Designing a minibinder for a cyclic nucleotide-binding domain-containing protein

The target is a cyclic nucleotide-binding domain-containing protein from a Rhodospirillales bacterium.

Target sequence: MADKGAVTIECRAGDVLFEQGQPGDRAYMVRDGLLEVSLIVNGDKQVLGAVGPGEIVGEMALIDDQPRMATVTALDDCVLLAIDRASFRTRLDATDKTTRHLLNRFIHLIRAMAARLAESRAQPR

Starting binder sequence: RRRFVFWSYFRRFRLLMQAMRRNGEDDDEREPLKEEFREIYEEFSDSDFSPFIRFLYDFFFER

Backbone model:
């Protein structure tokens, strides 16, 4: 019996993988290509950086059940490993409580930083 | 023994701190974040994660 918790998907340069504020039901690991991470700050897009092979995006929404913190767009053609919520939660819940607690504290801090960024640029100059 | 996963969060902290600096956040405006990191360090001081949390604090808030 095959263990089916992850599916390979492809996307094209310019494709939006998910948008800030959307609910999330999966995370993505980059196998090939680059993804751009961005936020809307005071109505304007601000690019935070890029994510490449071996890195994961979108898992925060699966850990704390909050909306996507950022928008993720393909910078070039990508091959991704999509991991659904159920499979991700099963693996997460198998880790020790200290690890899960620290992840939640870090995720809260990351979301707080993003929120402060949005507030600090309410009147950009 | 320690998983690479927490190093991906280091990169996210770095990207966000850089964005905050580009948008004019000064050191005084970052003080609440520094306090939250200190609280996290104290909360996990007896854990295997204490050296990593201290590294993050030193990297982002010490000069």

All structures and binding outcomes described here come from a predictive model, and none was measured at the bench.

1. The starting binder is our template, the design to beat. What happens with N23→L, in its first helix? Result: predicted binding is essentially unchanged. The asparagine hydrogen-bonds to target Q46 and R121 and rests against L117, whereas leucine lies against target V41 and Q46. Nonpolar contact may make up for the lost hydrogen bonds. The template keeps N23.

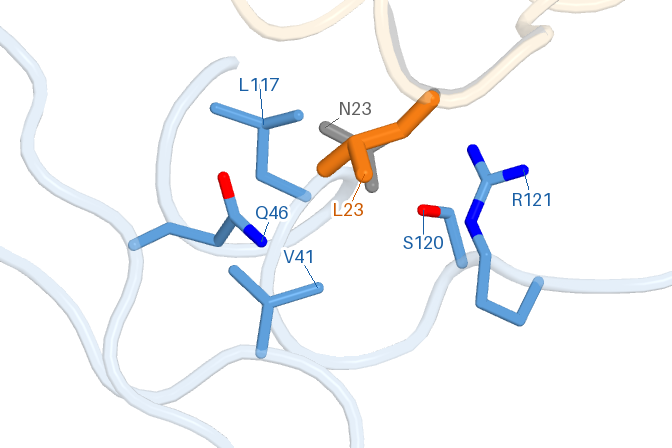
N23→L near target V41, Q46, L117 and R121, with the old side chain gray, the new one orange and target residues blue. Only one of the repeated predictions is pictured each time, with dashes for its possible hydrogen bonds; the text counts only contacts that most of the models share.

2. What does F6→L + R12→Q, both in the first helix, do? Result: the variant is less likely to bind, by the model, and is set aside. In the template, F6 covers target T99, L102, L103 and F106, while R12 forms a salt bridge with target E59 and a hydrogen bond to the I56 backbone. Glutamine cannot supply that charge, a plausible cost, but the variant has no reliable placement in which to check.

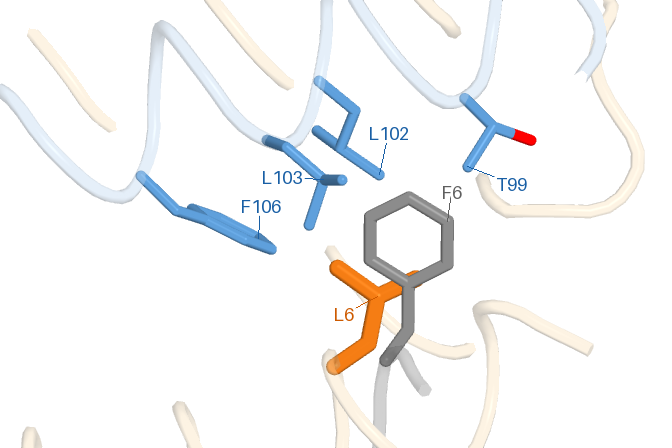
F6→L beside target T99, L102, L103 and F106.

3. How does Y9→W + I40→D, spanning the first and second helices, fare? Result: the model finds binding much less likely and settles on no clear complex. Binder Y9 nestles among target L103, I107 and I110 and hydrogen-bonds to E59; tryptophan is bulkier and lacks its hydroxyl. Binder I40 lies on target R105 and F106, where aspartate would put a charge beside an aromatic ring. Either change could be responsible.

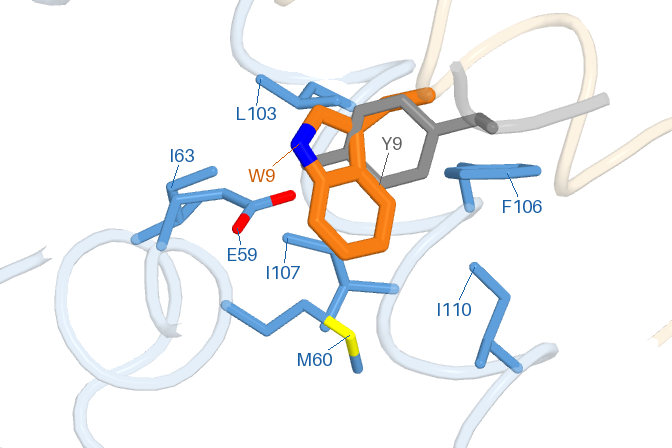
Y9→W among target E59, L103, F106, I107 and I110.

4. Suppose position 40 stays nonpolar: what of R11→S + I40→F? Result: this variant is far less likely to bind, by the model, and its position on the target is uncertain. Binder R11, in the first helix, pairs with target E55 and hydrogen-bonds to the A50 backbone. Serine is short and uncharged, and phenylalanine may crowd the space that isoleucine fills. The template stands.

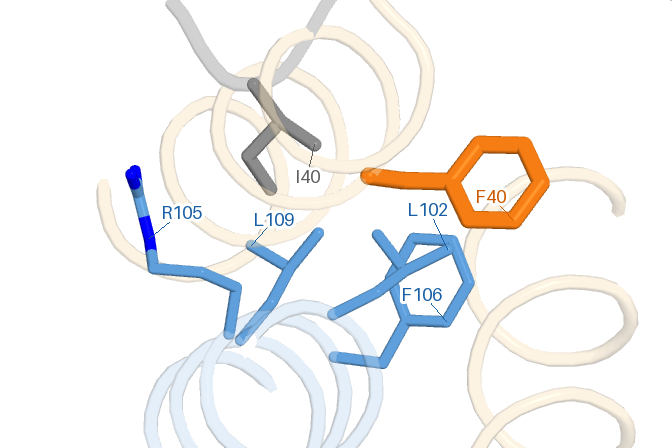
I40→F near target R105 and F106, with the variant laid onto the template's pose.

5. And R11→Y + L33→N, the latter in the second helix? Result: the predicted chance of binding falls sharply, with no dependable arrangement of the two proteins. Tyrosine gives up the charge that pairs with target E55. Asparagine puts a polar group where binder L33 touches target M113. Both losses could matter, and this variant cannot separate them.

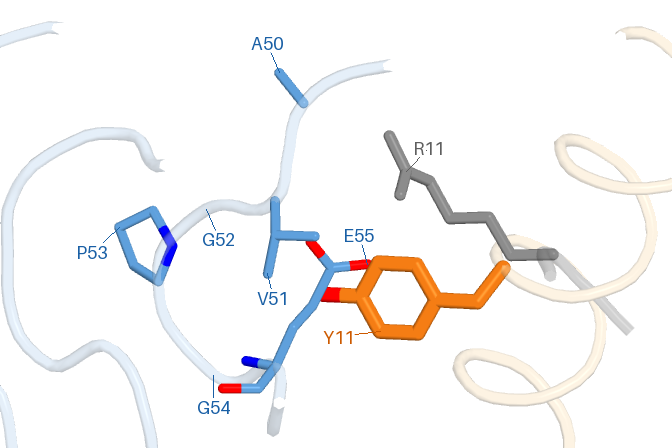
R11→Y near target A50, V51 and E55, with the variant laid onto the template's pose.

6. What follows from E25→I alone, in the second helix? Result: the binder is predicted to bind more tightly, and this variant becomes the template. The glutamate only grazes target R116 and S120, but isoleucine settles against R116 and L117. Binder M20 also gains contact with those residues and R22 hydrogen-bonds to target Q46, though L16 loses target A114. The likely lesson is that nonpolar contact can extend the interface here, even beside an arginine, whose side chain has a hydrocarbon stretch.

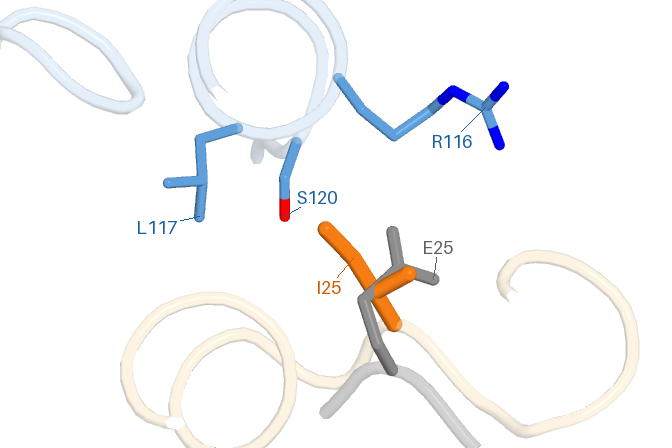
E25→I beside target R116, L117 and S120.

7. What about A19→P + R22→S, late in the first helix? Result: binding is predicted to be weaker, so neither change is kept. Proline retains the alanine's contact with target L117 and adds L48, but it tends to distort helices. Serine loses the arginine's hydrogen bonds to target Q46 and the V47 backbone. Nearby, binder L16 trades target L48 for A114 and M20 leaves R116, suggesting a small shift in how the helix sits.

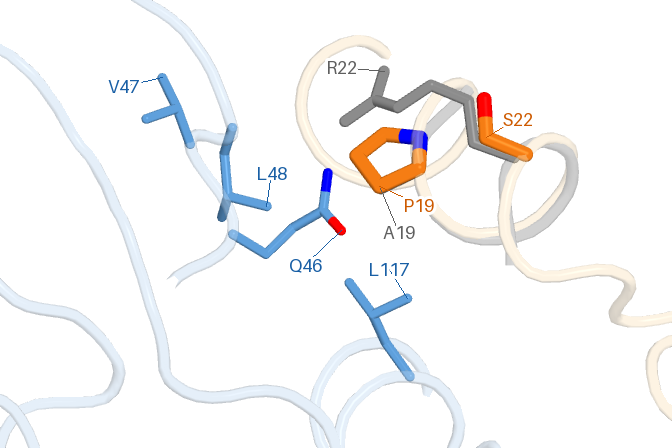
A19→P + R22→S near target Q46, V47, L48 and L117.

8. How does Y9→Q + L33→A + I40→V + F49→L, involving all three helices, compare with the template? Result: it is much less likely to bind, by the model, which cannot place it with confidence. Every side chain shrinks, including binder F49, which covers target T98, T99 and L102 from the third helix. The combined loss of nonpolar surface is a reasonable explanation, though no single change can be blamed.

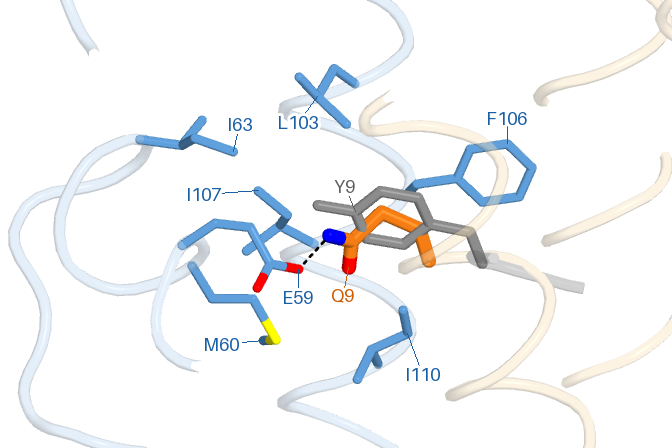
Y9→Q among target E59, L103, F106, I107 and I110.

9. Does R11→K on its own make a difference? Result: the variant is about as likely to bind as the template, by the model. Lysine reproduces both the salt bridge to target E55 and the hydrogen bond to the A50 backbone, so either long, positive side chain appears to serve. The template keeps R11.

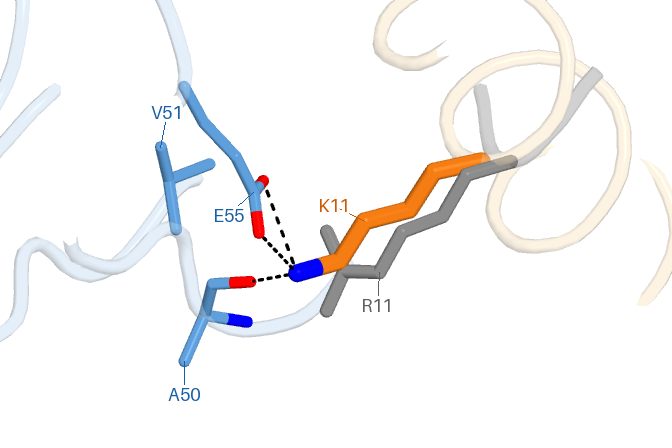
R11→K beside target A50, V51 and E55.

10. Where does R11→L + R12→Q + E29→G + E43→M, in the first two helices, lead? Result: binding becomes far less likely, by the model, and no trustworthy complex emerges. The variant removes the binder's charged partners for target E55, E59 and R105; E43 also hydrogen-bonds to target H101 in the template. Glycine may loosen the second helix where E29 meets target R116. Lost charge pairing is a plausible cause.

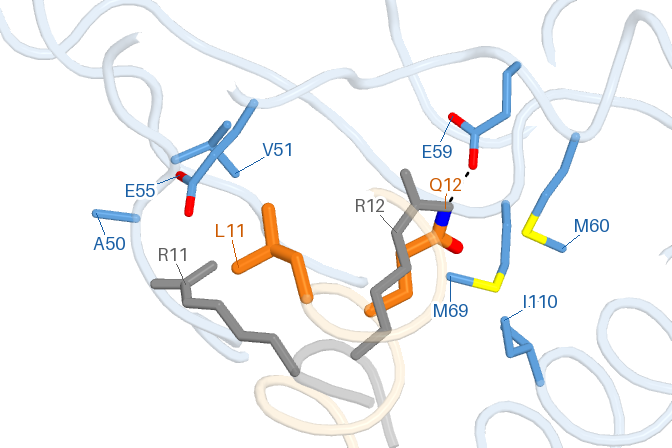
R11→L + R12→Q near target A50, E55, E59 and I110.

11. What is the effect of F6→V + R11→H + E29→A + F49→T? Result: the model predicts weaker binding, and the template stays. Valine and threonine make no lasting contact with the surface around target T99 and L102 that both phenylalanines cover. Histidine only brushes target A50, V51 and E55, without the salt bridge. Alanine preserves the backbone hydrogen bond to target R116, so the other changes seem likelier causes.

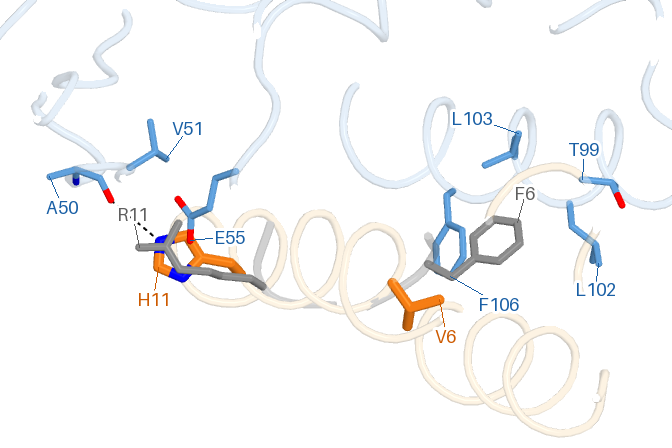
F6→V + R11→H near target T99, L102, F106, A50 and E55.

12. What happens when F6→L is paired with E36→Q, in the second helix? Result: the variant is predicted to bind more tightly and becomes the template. Leucine makes only slight contact with target L102 and F106. Glutamine stays on target L109 but gives up the glutamate's salt bridge to R105 and hydrogen bond to H108. These thinner contacts do not explain the gain. Still, leucine can evidently be tolerated at position 6, which casts suspicion on R12→Q in variant 2.

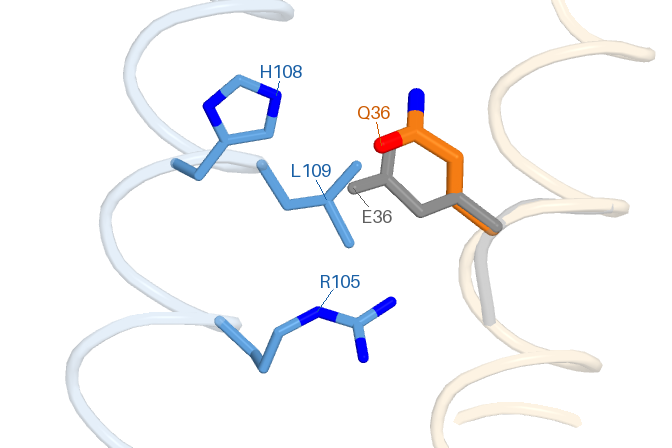
E36→Q beside target R105, H108 and L109.

13. How does the first helix take Y9→L + M20→F? Result: predicted binding is much weaker, and the variant is dropped. Leucine still sits among target L103, I107 and I110, but loses F106 and the hydrogen bond to E59. Phenylalanine keeps the methionine's contacts with target M113 and L117 and adds R116, while binder I25 loses its contact with R116 and E29 its salt bridge there. The missing hydroxyl, displacement by the new ring, or both may account for it.

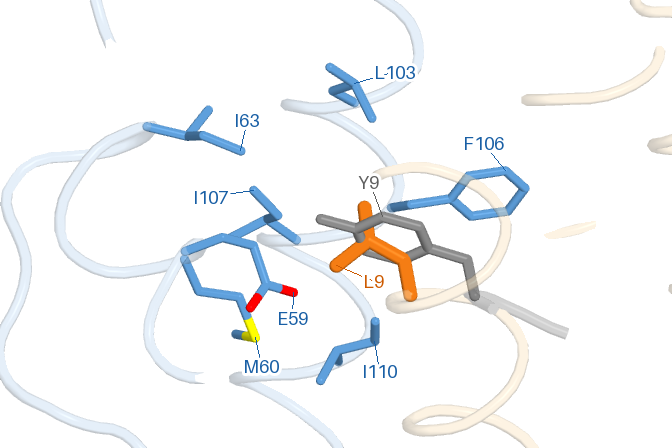
Y9→L among target E59, M60, L103, F106, I107 and I110.

14. What comes of F4→H near the binder's start, together with F37→Q + I40→G + F44→I in its second helix? Result: the model rates binding far less likely and gives no firm placement. In the template, F4 touches target G54, F37 meets L109, I40 meets R105, and F44 spreads over T98, H101, L102 and R105. The changes probably strip much of the second helix's nonpolar face, and glycine may destabilize the helix itself.

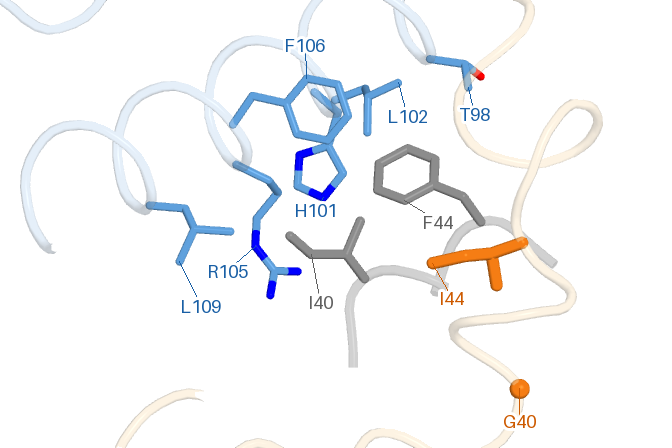
I40→G + F44→I near target T98, H101, L102 and R105, with the variant laid onto the template's pose.

15. And Y9→G + F13→E + L15→Y + F49→L, in the first and third helices? Result: this too is much less likely to bind, by the model, with its placement unresolved. Glycine removes the side chain of binder Y9 altogether. Glutamate brings a charge to where F13 sits among target F106, L109, I110 and M113, probably a heavy cost. Tyrosine also adds bulk where L15 meets target L48 and G49, and position 49 loses its ring.

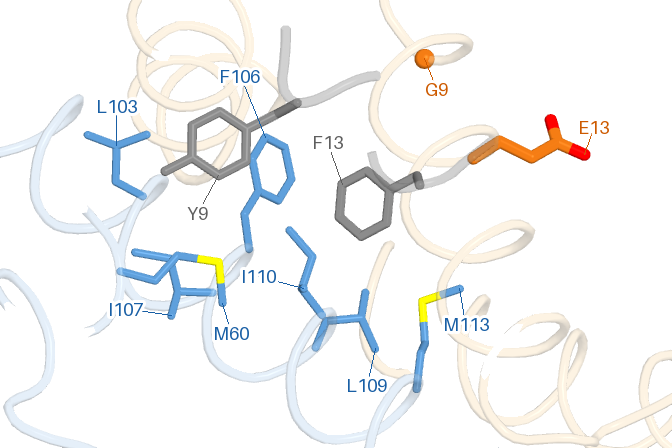
Y9→G + F13→E near target L103, F106, L109, I110 and M113, with the variant laid onto the template's pose.

16. What does the charge reversal E39→R, in the second helix, do alone? Result: the binder is predicted to bind more weakly, so E39 stays. The glutamate hardly reaches target R105, and the arginine makes no lasting target contact. Direct contacts explain little, but replacing attraction to R105 with repulsion could matter even at a distance.

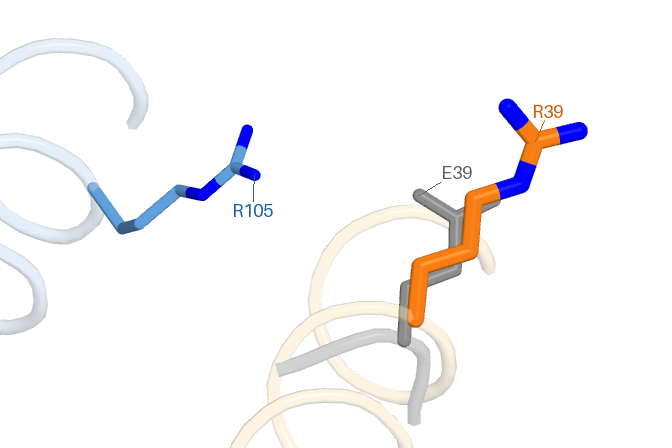
E39→R near target R105.

17. How does R11→K + R22→Q + Y41→L + F49→Y, spread over all three helices, fare? Result: the model predicts tighter binding, and this becomes the template. Tyrosine at 49 keeps the ring against target T98, T99 and L102 and adds a hydrogen bond to T99. Lysine keeps the salt bridge to target E55 and hydrogen-bonds to the A50 backbone. Glutamine bonds to target Q46 in place of the V47 backbone, and position 41 has no lasting target contact before or after. The new hydroxyl is an appealing explanation, but no variant isolates it.

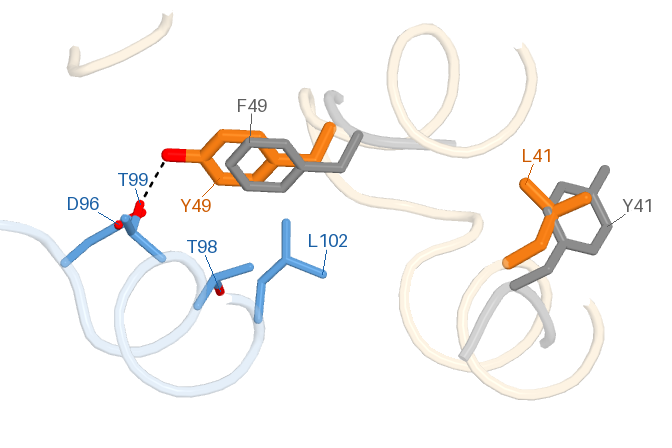
F49→Y + Y41→L with target D96, T98, T99 and L102.

Variant 17 is the best design overall, carrying F6→L + R11→K + R22→Q + E25→I + E36→Q + Y41→L + F49→Y. By the model, it is far more likely to bind than the starting binder, and its interface is predicted with confidence.

Final binder sequence: RRRFVLWSYFKRFRLLMQAMRQNGIDDDEREPLKEQFREILEEFSDSDYSPFIRFLYDFFFER

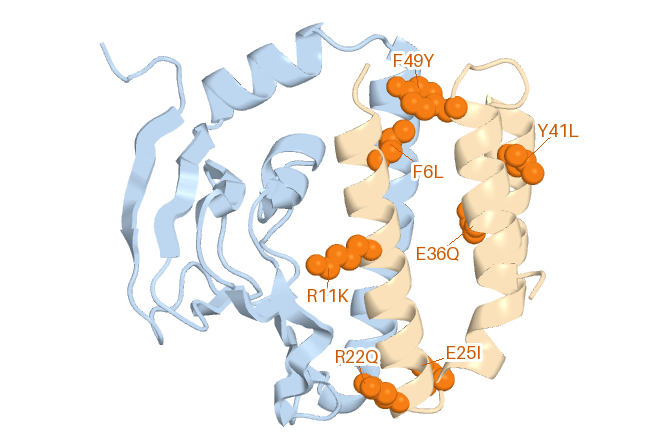
The whole final complex, with the target pale blue, the binder pale orange and side chains that differ from the start as orange spheres.

What does this target want from a binder? The predictions favor broad nonpolar cover of target L102, L103, F106, L109, I110, M113 and L117. Binder Y9, F13, I40 and F44 supply much of it, supported by L16, M20, L33 and F37. Isoleucine at 25 extends that cover, the only gain traced to a single change. Position 49 appears to suit an aromatic ring, with tyrosine also bonding to target T99.

Around that surface, the predictions favor matched polar partners: arginine or lysine at binder position 11 for target E55, R12 and the Y9 hydroxyl for target E59, and glutamates at 29 and 43 for target R116 and R105. Not every salt bridge is needed, as E36→Q shows.

They disfavor arginine at binder position 39, near target R105. They also argue against replacing Y9 or I40, removing the positive charge at 11 or 12, burying acids in the nonpolar face, and putting glycine or proline in the helices, although these warnings rest on variants with several changes at once.